Scientist: What kind of surface does this binder cover?

Colleague: A largely hydrophobic patch of strands, helices and loops, with some charged side chains, on a DUF523-containing protein from Desulfobacterales. The structures and outcomes here are all computed predictions, not measurements.

Scientist: The target sequence is MFQSILISACLLGIKSSYNGLLSKQLLDHQWLTNKSVCFIPFCPEQLTGFSTPRPPVEIIGGDGADVLADRAKVITEKGTEVTDQFLAGLDDIKKIAEWTRPNLVVTQSRSPSCSCVGIYDGTFSHQLISGFGVYAAFLKQEGYQLIDISHFNKKGHTLLK

The starting design, a 63-residue minibinder with two helices, is NKILELLKSFIENLEDILKFAYEAYKEGKLTEEEMRKLARRIENMIRYYKKEFKEAEEEEAKQ

Co-folded model of the target and the binder:
């Protein structure tokens, strides 16, 4: 029986903008050849209707859970609020998750949309705080287990049965 | 090669989700508008990964 994993795949879309280097947080080859696991990508930028690439954004006032509770905002570096655009894709990711019933959600660090370990603090100064991206917080509230891609590469076998 | 295999797998899995959306519509679990909106967003993701695939292919060929 196949196990489904929902994976934040905007990670792959950054390789060309970082001097042609791949993201250092990629799936290990061991997972690409594992026939018992189905990796289902999601990209919050595509779900929300943002152009790819989009301007850098950070969360002001907390983390993704605070955005979902209307206590925090998502802003661009120029100060434009894009909170509603980020929220527009939540129903779509909910449907995808309900159809695919993923055993895990694998995310990249630092992303204001999908991180489950840390995010930038809204000052656009490369300062990290503990917290969840908006979609990561949503999926956690919906009952899904999240893991950072670094941990998944190392310990994913112990989490999948 | 790893990146090309990954992108191909992503595209194939997204195409399966597109089929699920269509079947949900046929079963009356989605309205036509809901199905069209979701399908458009899935198709955007497929297009995105196909572009990444083509770029990665071209970069490989230059070496």

Consider N13A, in the binder's first helix, where the asparagine hydrogen-bonds to the backbone of target F39. Does it raise, lower or preserve binding?

Colleague: It raises predicted binding greatly and becomes the baseline, the best design so far. A13 gives up the hydrogen bond and packs on target I40, while binder K2 gains contact with target T33. A small, nonpolar, helix-favoring residue probably fits better against this strand.

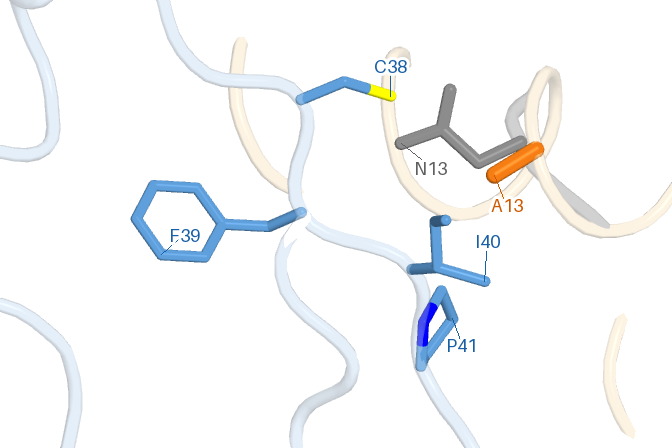
N13A beside target F39 and I40, with the old side chain gray, the new one orange and target residues blue. These views use one predicted model apiece and draw its polar contacts as dashes; only those that persist from model to model count as bonds in the text.

Scientist: Binder E27, late in the first helix, has no lasting target contact. What is the expected affinity change for E27D?

Colleague: A large predicted decrease, with no reliable binding pose. The contacts don't explain it, though aspartate is generally poorer in helices.

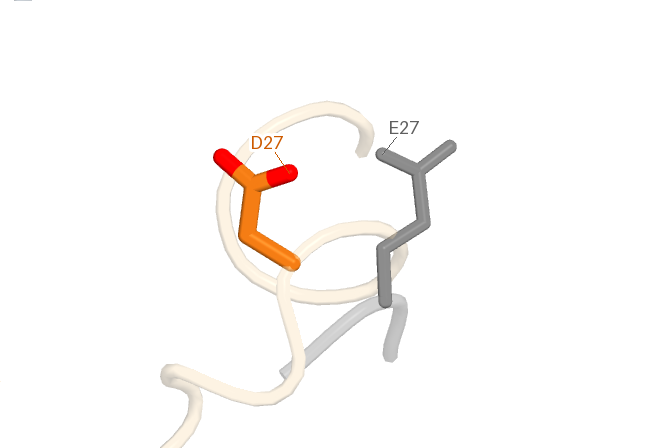
E27D, with no target residue near enough to draw.

Scientist: Y49, in the second helix, rests on target A9 and P41. Does the binder attach better after Y49D?

Colleague: No, it is predicted to attach far less well, and its placement becomes uncertain. The substitution removes a ring and probably leaves a charge against nonpolar surface.

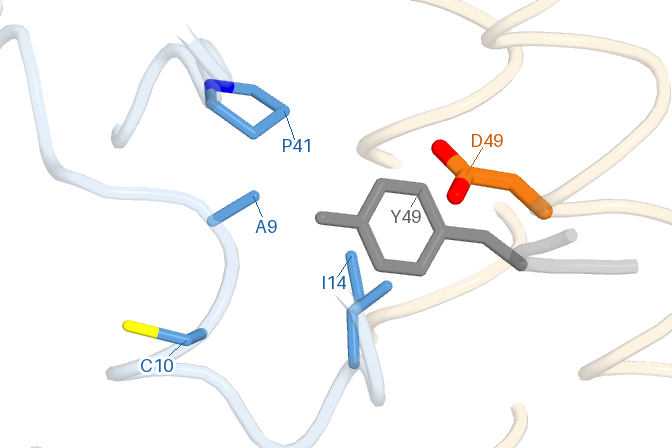
Y49D with target A9 and P41.

Scientist: F10, in the first helix, lies against target I7, F39 and P41. Does F10H outperform the baseline?

Colleague: No, it underperforms badly in the prediction, and no convincing complex emerges. Histidine keeps a ring, but is likely too polar for these hydrophobic neighbors.

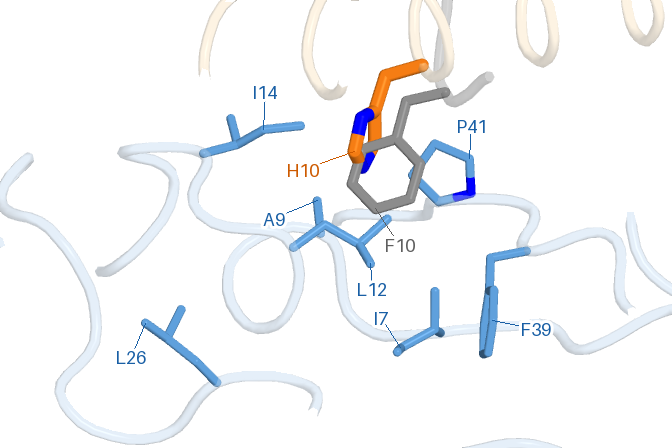
F10H among target I7, F39 and P41.

Scientist: R41, in the binder's second helix, packs on target Q46 and L47, hydrogen-bonds to their backbone and forms a salt bridge with D92. Does R41K raise, lower or preserve binding?

Colleague: It raises predicted binding, so the baseline is now N13A/R41K. Lysine lets go of Q46 but keeps the L47 interactions and the salt bridge. Its slimmer positive tip may fit more easily, though the contacts alone don't account for the gain.

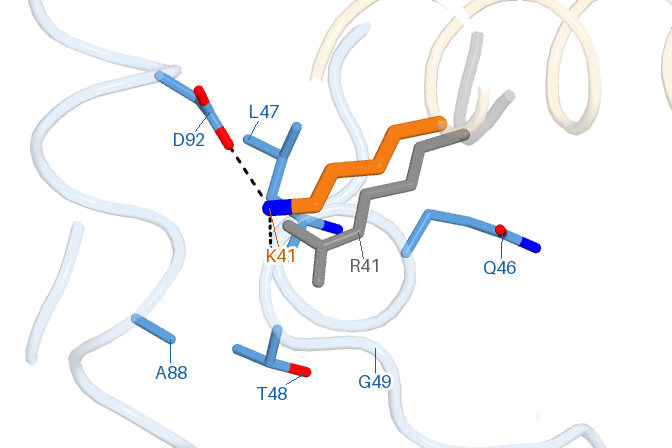
R41K near target Q46, L47 and D92.

Scientist: In the first helix, I3 has no stable contact, while I17 touches target I96, W99 and T100. What change is expected for I3T/I17L?

Colleague: A decrease in predicted affinity. T3 stays unengaged, L17 reaches only I96, and binder M45 loses target F42. Leucine's different branching may fit poorly, but the two substitutions can't be separated.

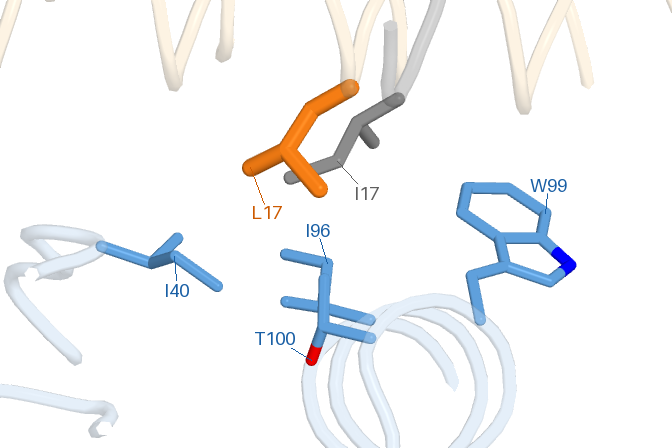
I17L with target I96, W99 and T100.

Scientist: S9, also in the first helix, only grazes target F39. Does the binder attach better after S9E?

Colleague: No, about as before in the prediction, so S9 stays. Glutamate adds a hydrogen bond to the F39 backbone, which perhaps just replaces one with water.

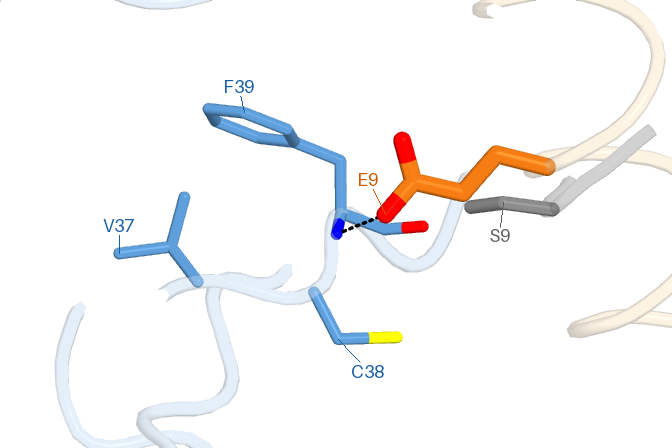
S9E beside target V37, C38 and F39.

Scientist: Binder K2 contacts target L32 and T33, and L38, in the second helix, contacts target D92 and W99. Does K2F/L38E outperform the baseline?

Colleague: No, it is computed to do far worse, with no dependable pose. Glutamate could repel D92 and would cover W99 poorly, although F2 may share the blame.

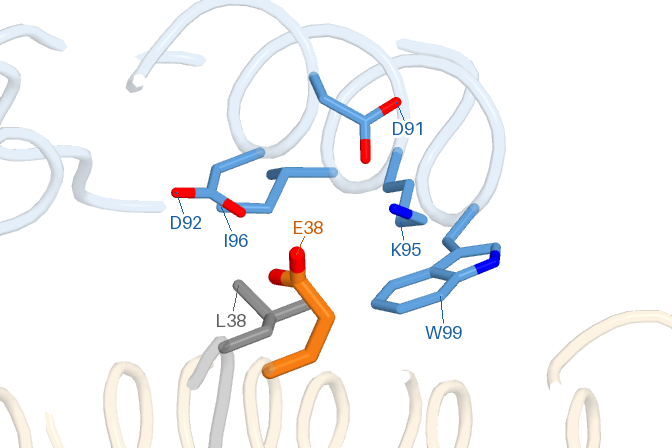
L38E near target D92, K95 and W99.

Scientist: Consider I17V, at the position touching target I96, W99 and T100. Does it raise, lower or preserve binding?

Colleague: It preserves predicted binding, and the baseline keeps I17. Valine holds on to I96 and W99, so the T100 contact seems dispensable. It branches close to the backbone like isoleucine, which may suit this spot.

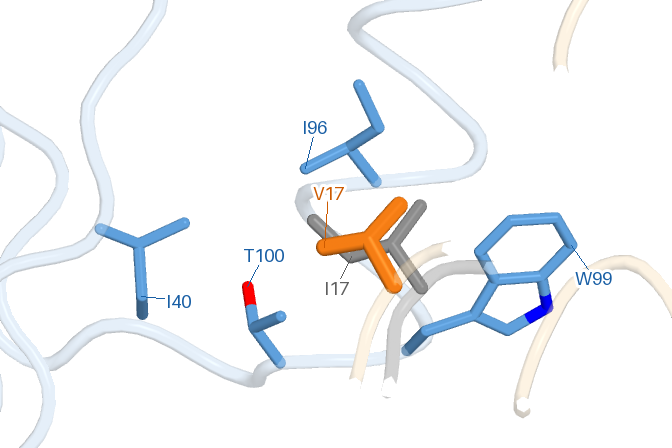
I17V with target I96, W99 and T100.

Scientist: L30, in the loop between the binder's helices, leans on target K95 and W99. What affinity change is expected for L30V?

Colleague: None to speak of is predicted, and L30 remains. Valine touches only K95. Other binder residues probably cover W99 well enough.

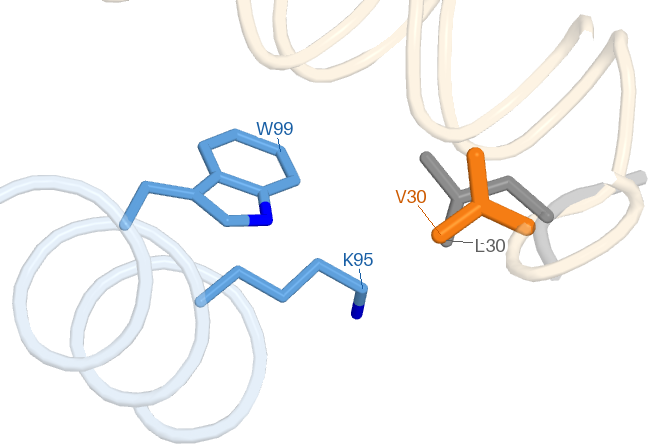
L30V beside target K95 and W99.

Scientist: Binder K41 packs on target L47, hydrogen-bonds to its backbone and pairs with D92. Does the binder attach better after K41E?

Colleague: No, predicted attachment is much weaker. E41 still touches L47, but loses the hydrogen bond and brings a negative charge close to D92. Binder K37 takes over the salt bridge, apparently without compensating. Together with the arginine and lysine designs, this suggests the position needs positive charge.

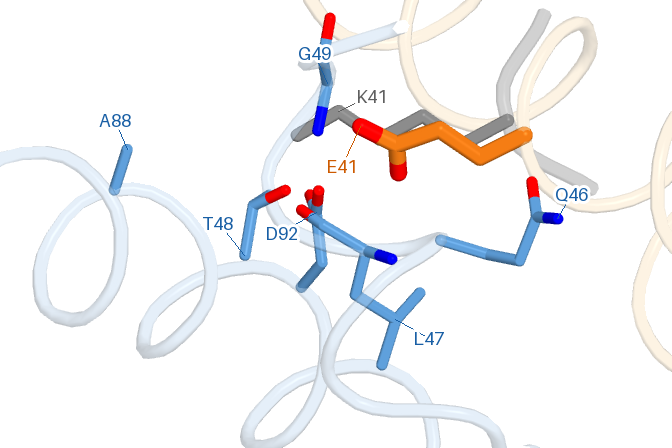
K41E near target L47 and D92.

Scientist: L6, in the first helix, sits against target L32 and F39, while E55, in the second, has no regular contact. Does L6T/E55M outperform the baseline?

Colleague: No, it underperforms in the prediction. T6 keeps only L32, M55 finds no steady partner, and binder I17 loses target T100. Threonine may be too short and polar to cover F39, but its effect isn't isolated.

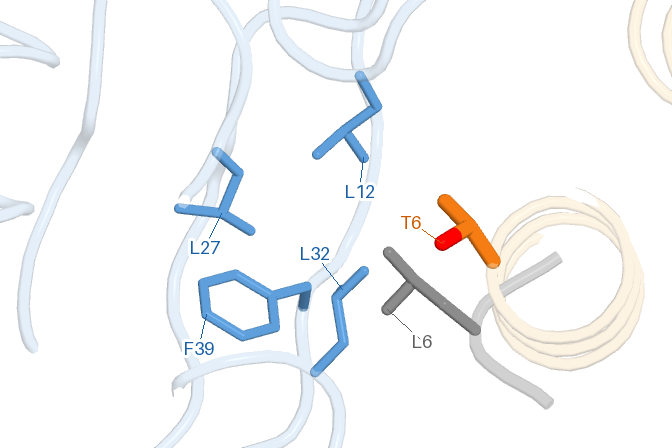
L6T with target L27, L32 and F39.

Scientist: Consider L6F/F10D, replacing the leucine on target L32 and F39 and the ring on I7, F39 and P41. Does it raise, lower or preserve binding?

Colleague: It lowers predicted binding, and the binder adopts a different pose. F6 lies on target T52 and P53, while D10 hydrogen-bonds to Q46 and T52 and forms a salt bridge with R54. The original hydrophobic site plausibly rejects aspartate, though F6 may contribute to the move.

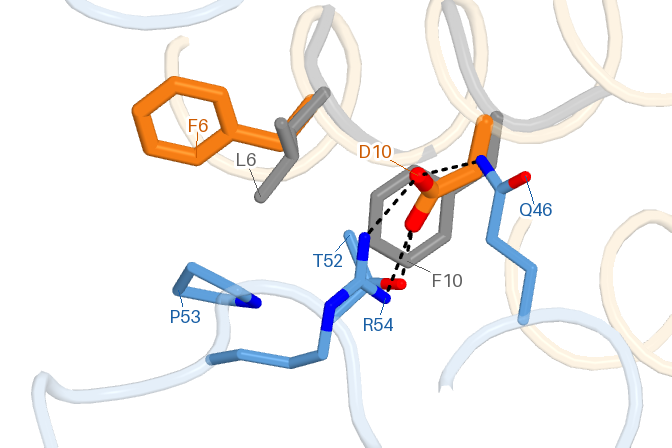
L6F/F10D with target Q46, T52, P53 and R54.

Scientist: What is the expected affinity change for L38N, replacing the leucine against target D92 and W99?

Colleague: A large predicted decrease, leaving the binder without a trustworthy position. This substitution comes alone and adds no charge, so losing leucine's nonpolar bulk seems harmful enough. That could also account for K2F/L38E.

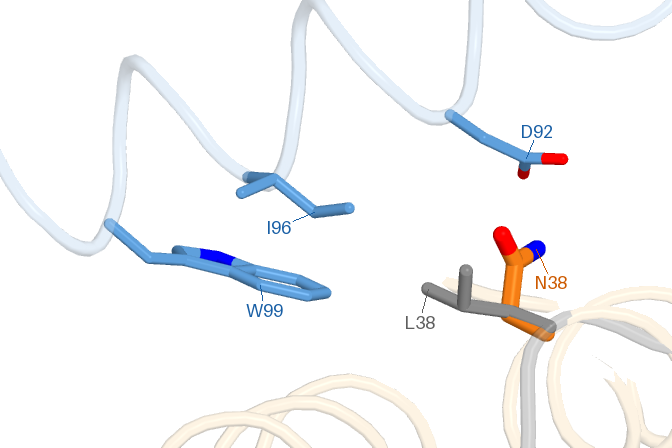
L38N near target D92, I96 and W99.

Scientist: Binder A13 touches target I40, and E55 makes no lasting contact. Does the binder attach better after A13G/E55P?

Colleague: No, far less well by prediction, with no clear pose. Glycine removes the methyl group that met I40, and both glycine and proline tend to destabilize helices. Either could be responsible.

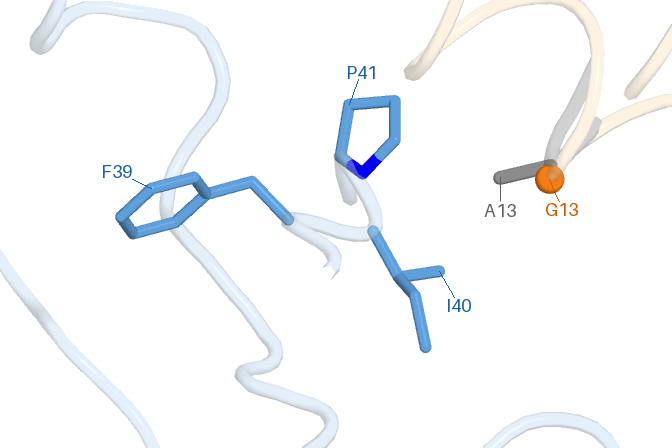
A13G beside target F39, I40 and P41.

Scientist: Binder K2 rests on target L32 and T33, and Y49 on P41. Does K2A/Y49F outperform the baseline?

Colleague: Yes, it is predicted to outperform it, and both substitutions join the baseline. A2 keeps L32 but not T33, F49 keeps P41, and binder M45 loses target F42. A ring without a hydroxyl may suit this nonpolar spot, consistent with the aspartate result, but the gain could come from either change.

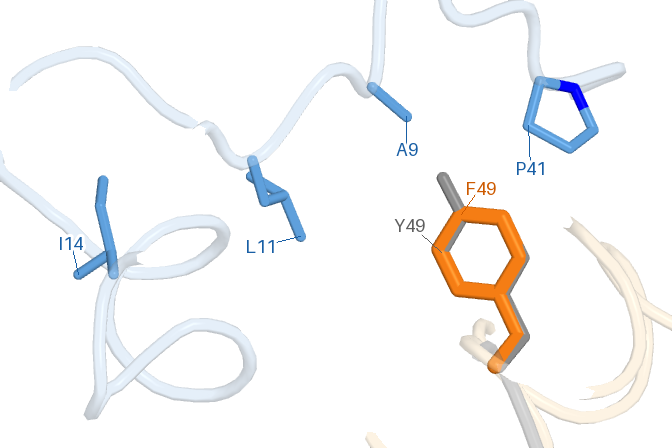
Y49F with target A9, L11 and P41.

Scientist: Consider E60V, near the binder's C-terminus, where glutamate has no consistent target contact. Does it raise, lower or preserve binding?

Colleague: It preserves computed binding and isn't carried forward. Valine makes no steady contact either, presumably being too far from the target.

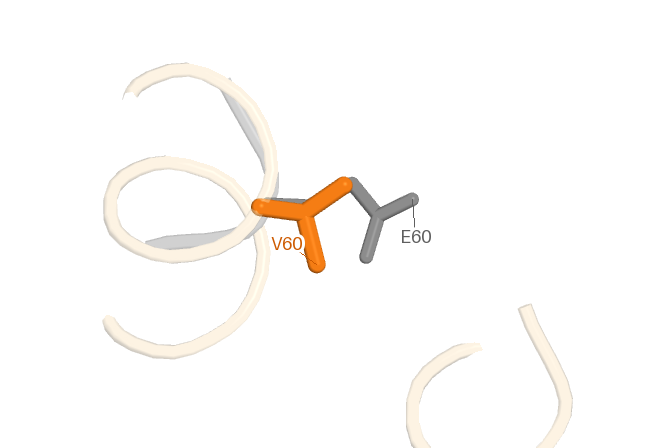
E60V, with no target residue within drawing range.

Scientist: In the current baseline, binder I3 touches target Y18. What affinity change is expected for I3E?

Colleague: Essentially none in the prediction, so I3 stays. E3 just brushes target L22, binder A56 loses Y18, and F49 gains target L12. Position 3 appears peripheral, which points tentatively to I17L as the trouble in I3T/I17L.

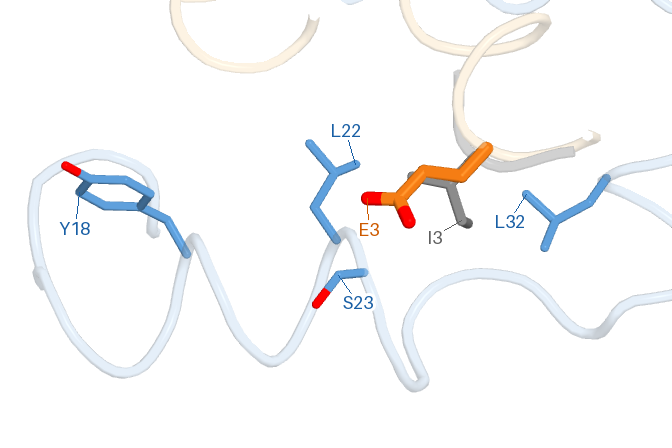
I3E near target Y18, L22 and L32.

Scientist: Binder L6 now nestles among target L27, L32 and F39. Does the binder attach better after L6W?

Colleague: No, predicted attachment is far poorer, and no credible pose remains. Tryptophan is probably too bulky. The threonine and phenylalanine designs also fell short, although both carried other substitutions.

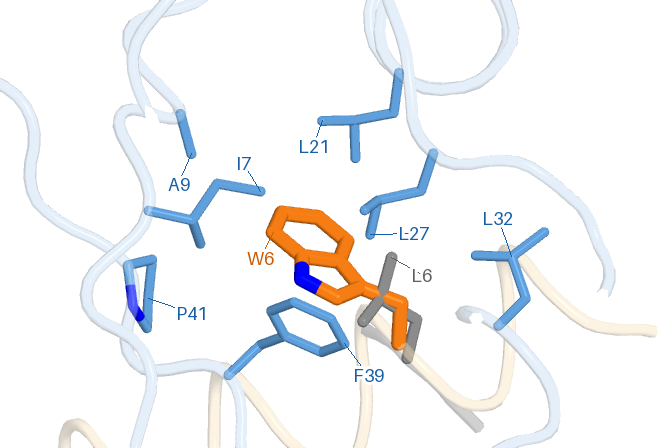
L6W among target L27, L32 and F39.

Scientist: Which design is best overall?

Colleague: K2A/N13A/R41K/Y49F, which has a confidently modelled interface and is predicted to bind far better than the start. Its sequence is NAILELLKSFIEALEDILKFAYEAYKEGKLTEEEMRKLARKIENMIRYFKKEFKEAEEEEAKQ

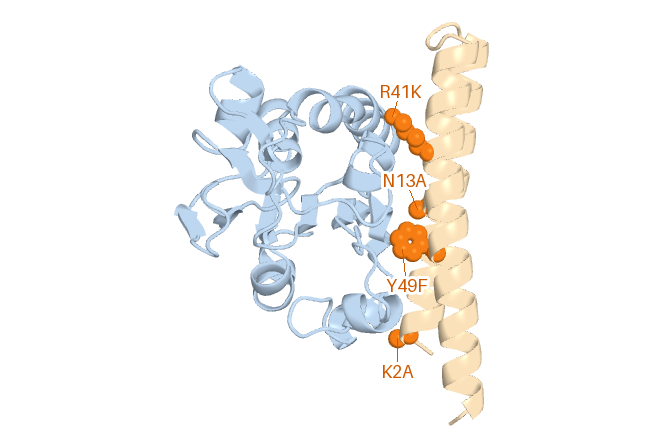
The final complex, with the target pale blue, the binder pale orange and side chains that differ from the start as orange spheres.

Scientist: So what does this target want from a binder?

Colleague: The predictions favor hydrophobic side chains of fitting size. Along the binder's first helix, that means leucine at 6 against target L27, L32 and F39, phenylalanine at 10 over I7, A9, F39 and P41, alanine at 13 against I40, and isoleucine or valine at 17 on I96 and W99.

In the second helix, they favor leucine at 38 beside target W99, a positive residue at 41, preferably lysine, for L47 and D92, and a ring at 49 on P41. Phenylalanine there does well together with alanine at 2. Binder positions 3, 9, 30 and 60 seem more forgiving.

They argue against polar replacements at 10 and 38, aspartate at 49, negative charge facing target D92, and tryptophan at 6. Residues that weaken helices also look risky, even where they don't touch the target.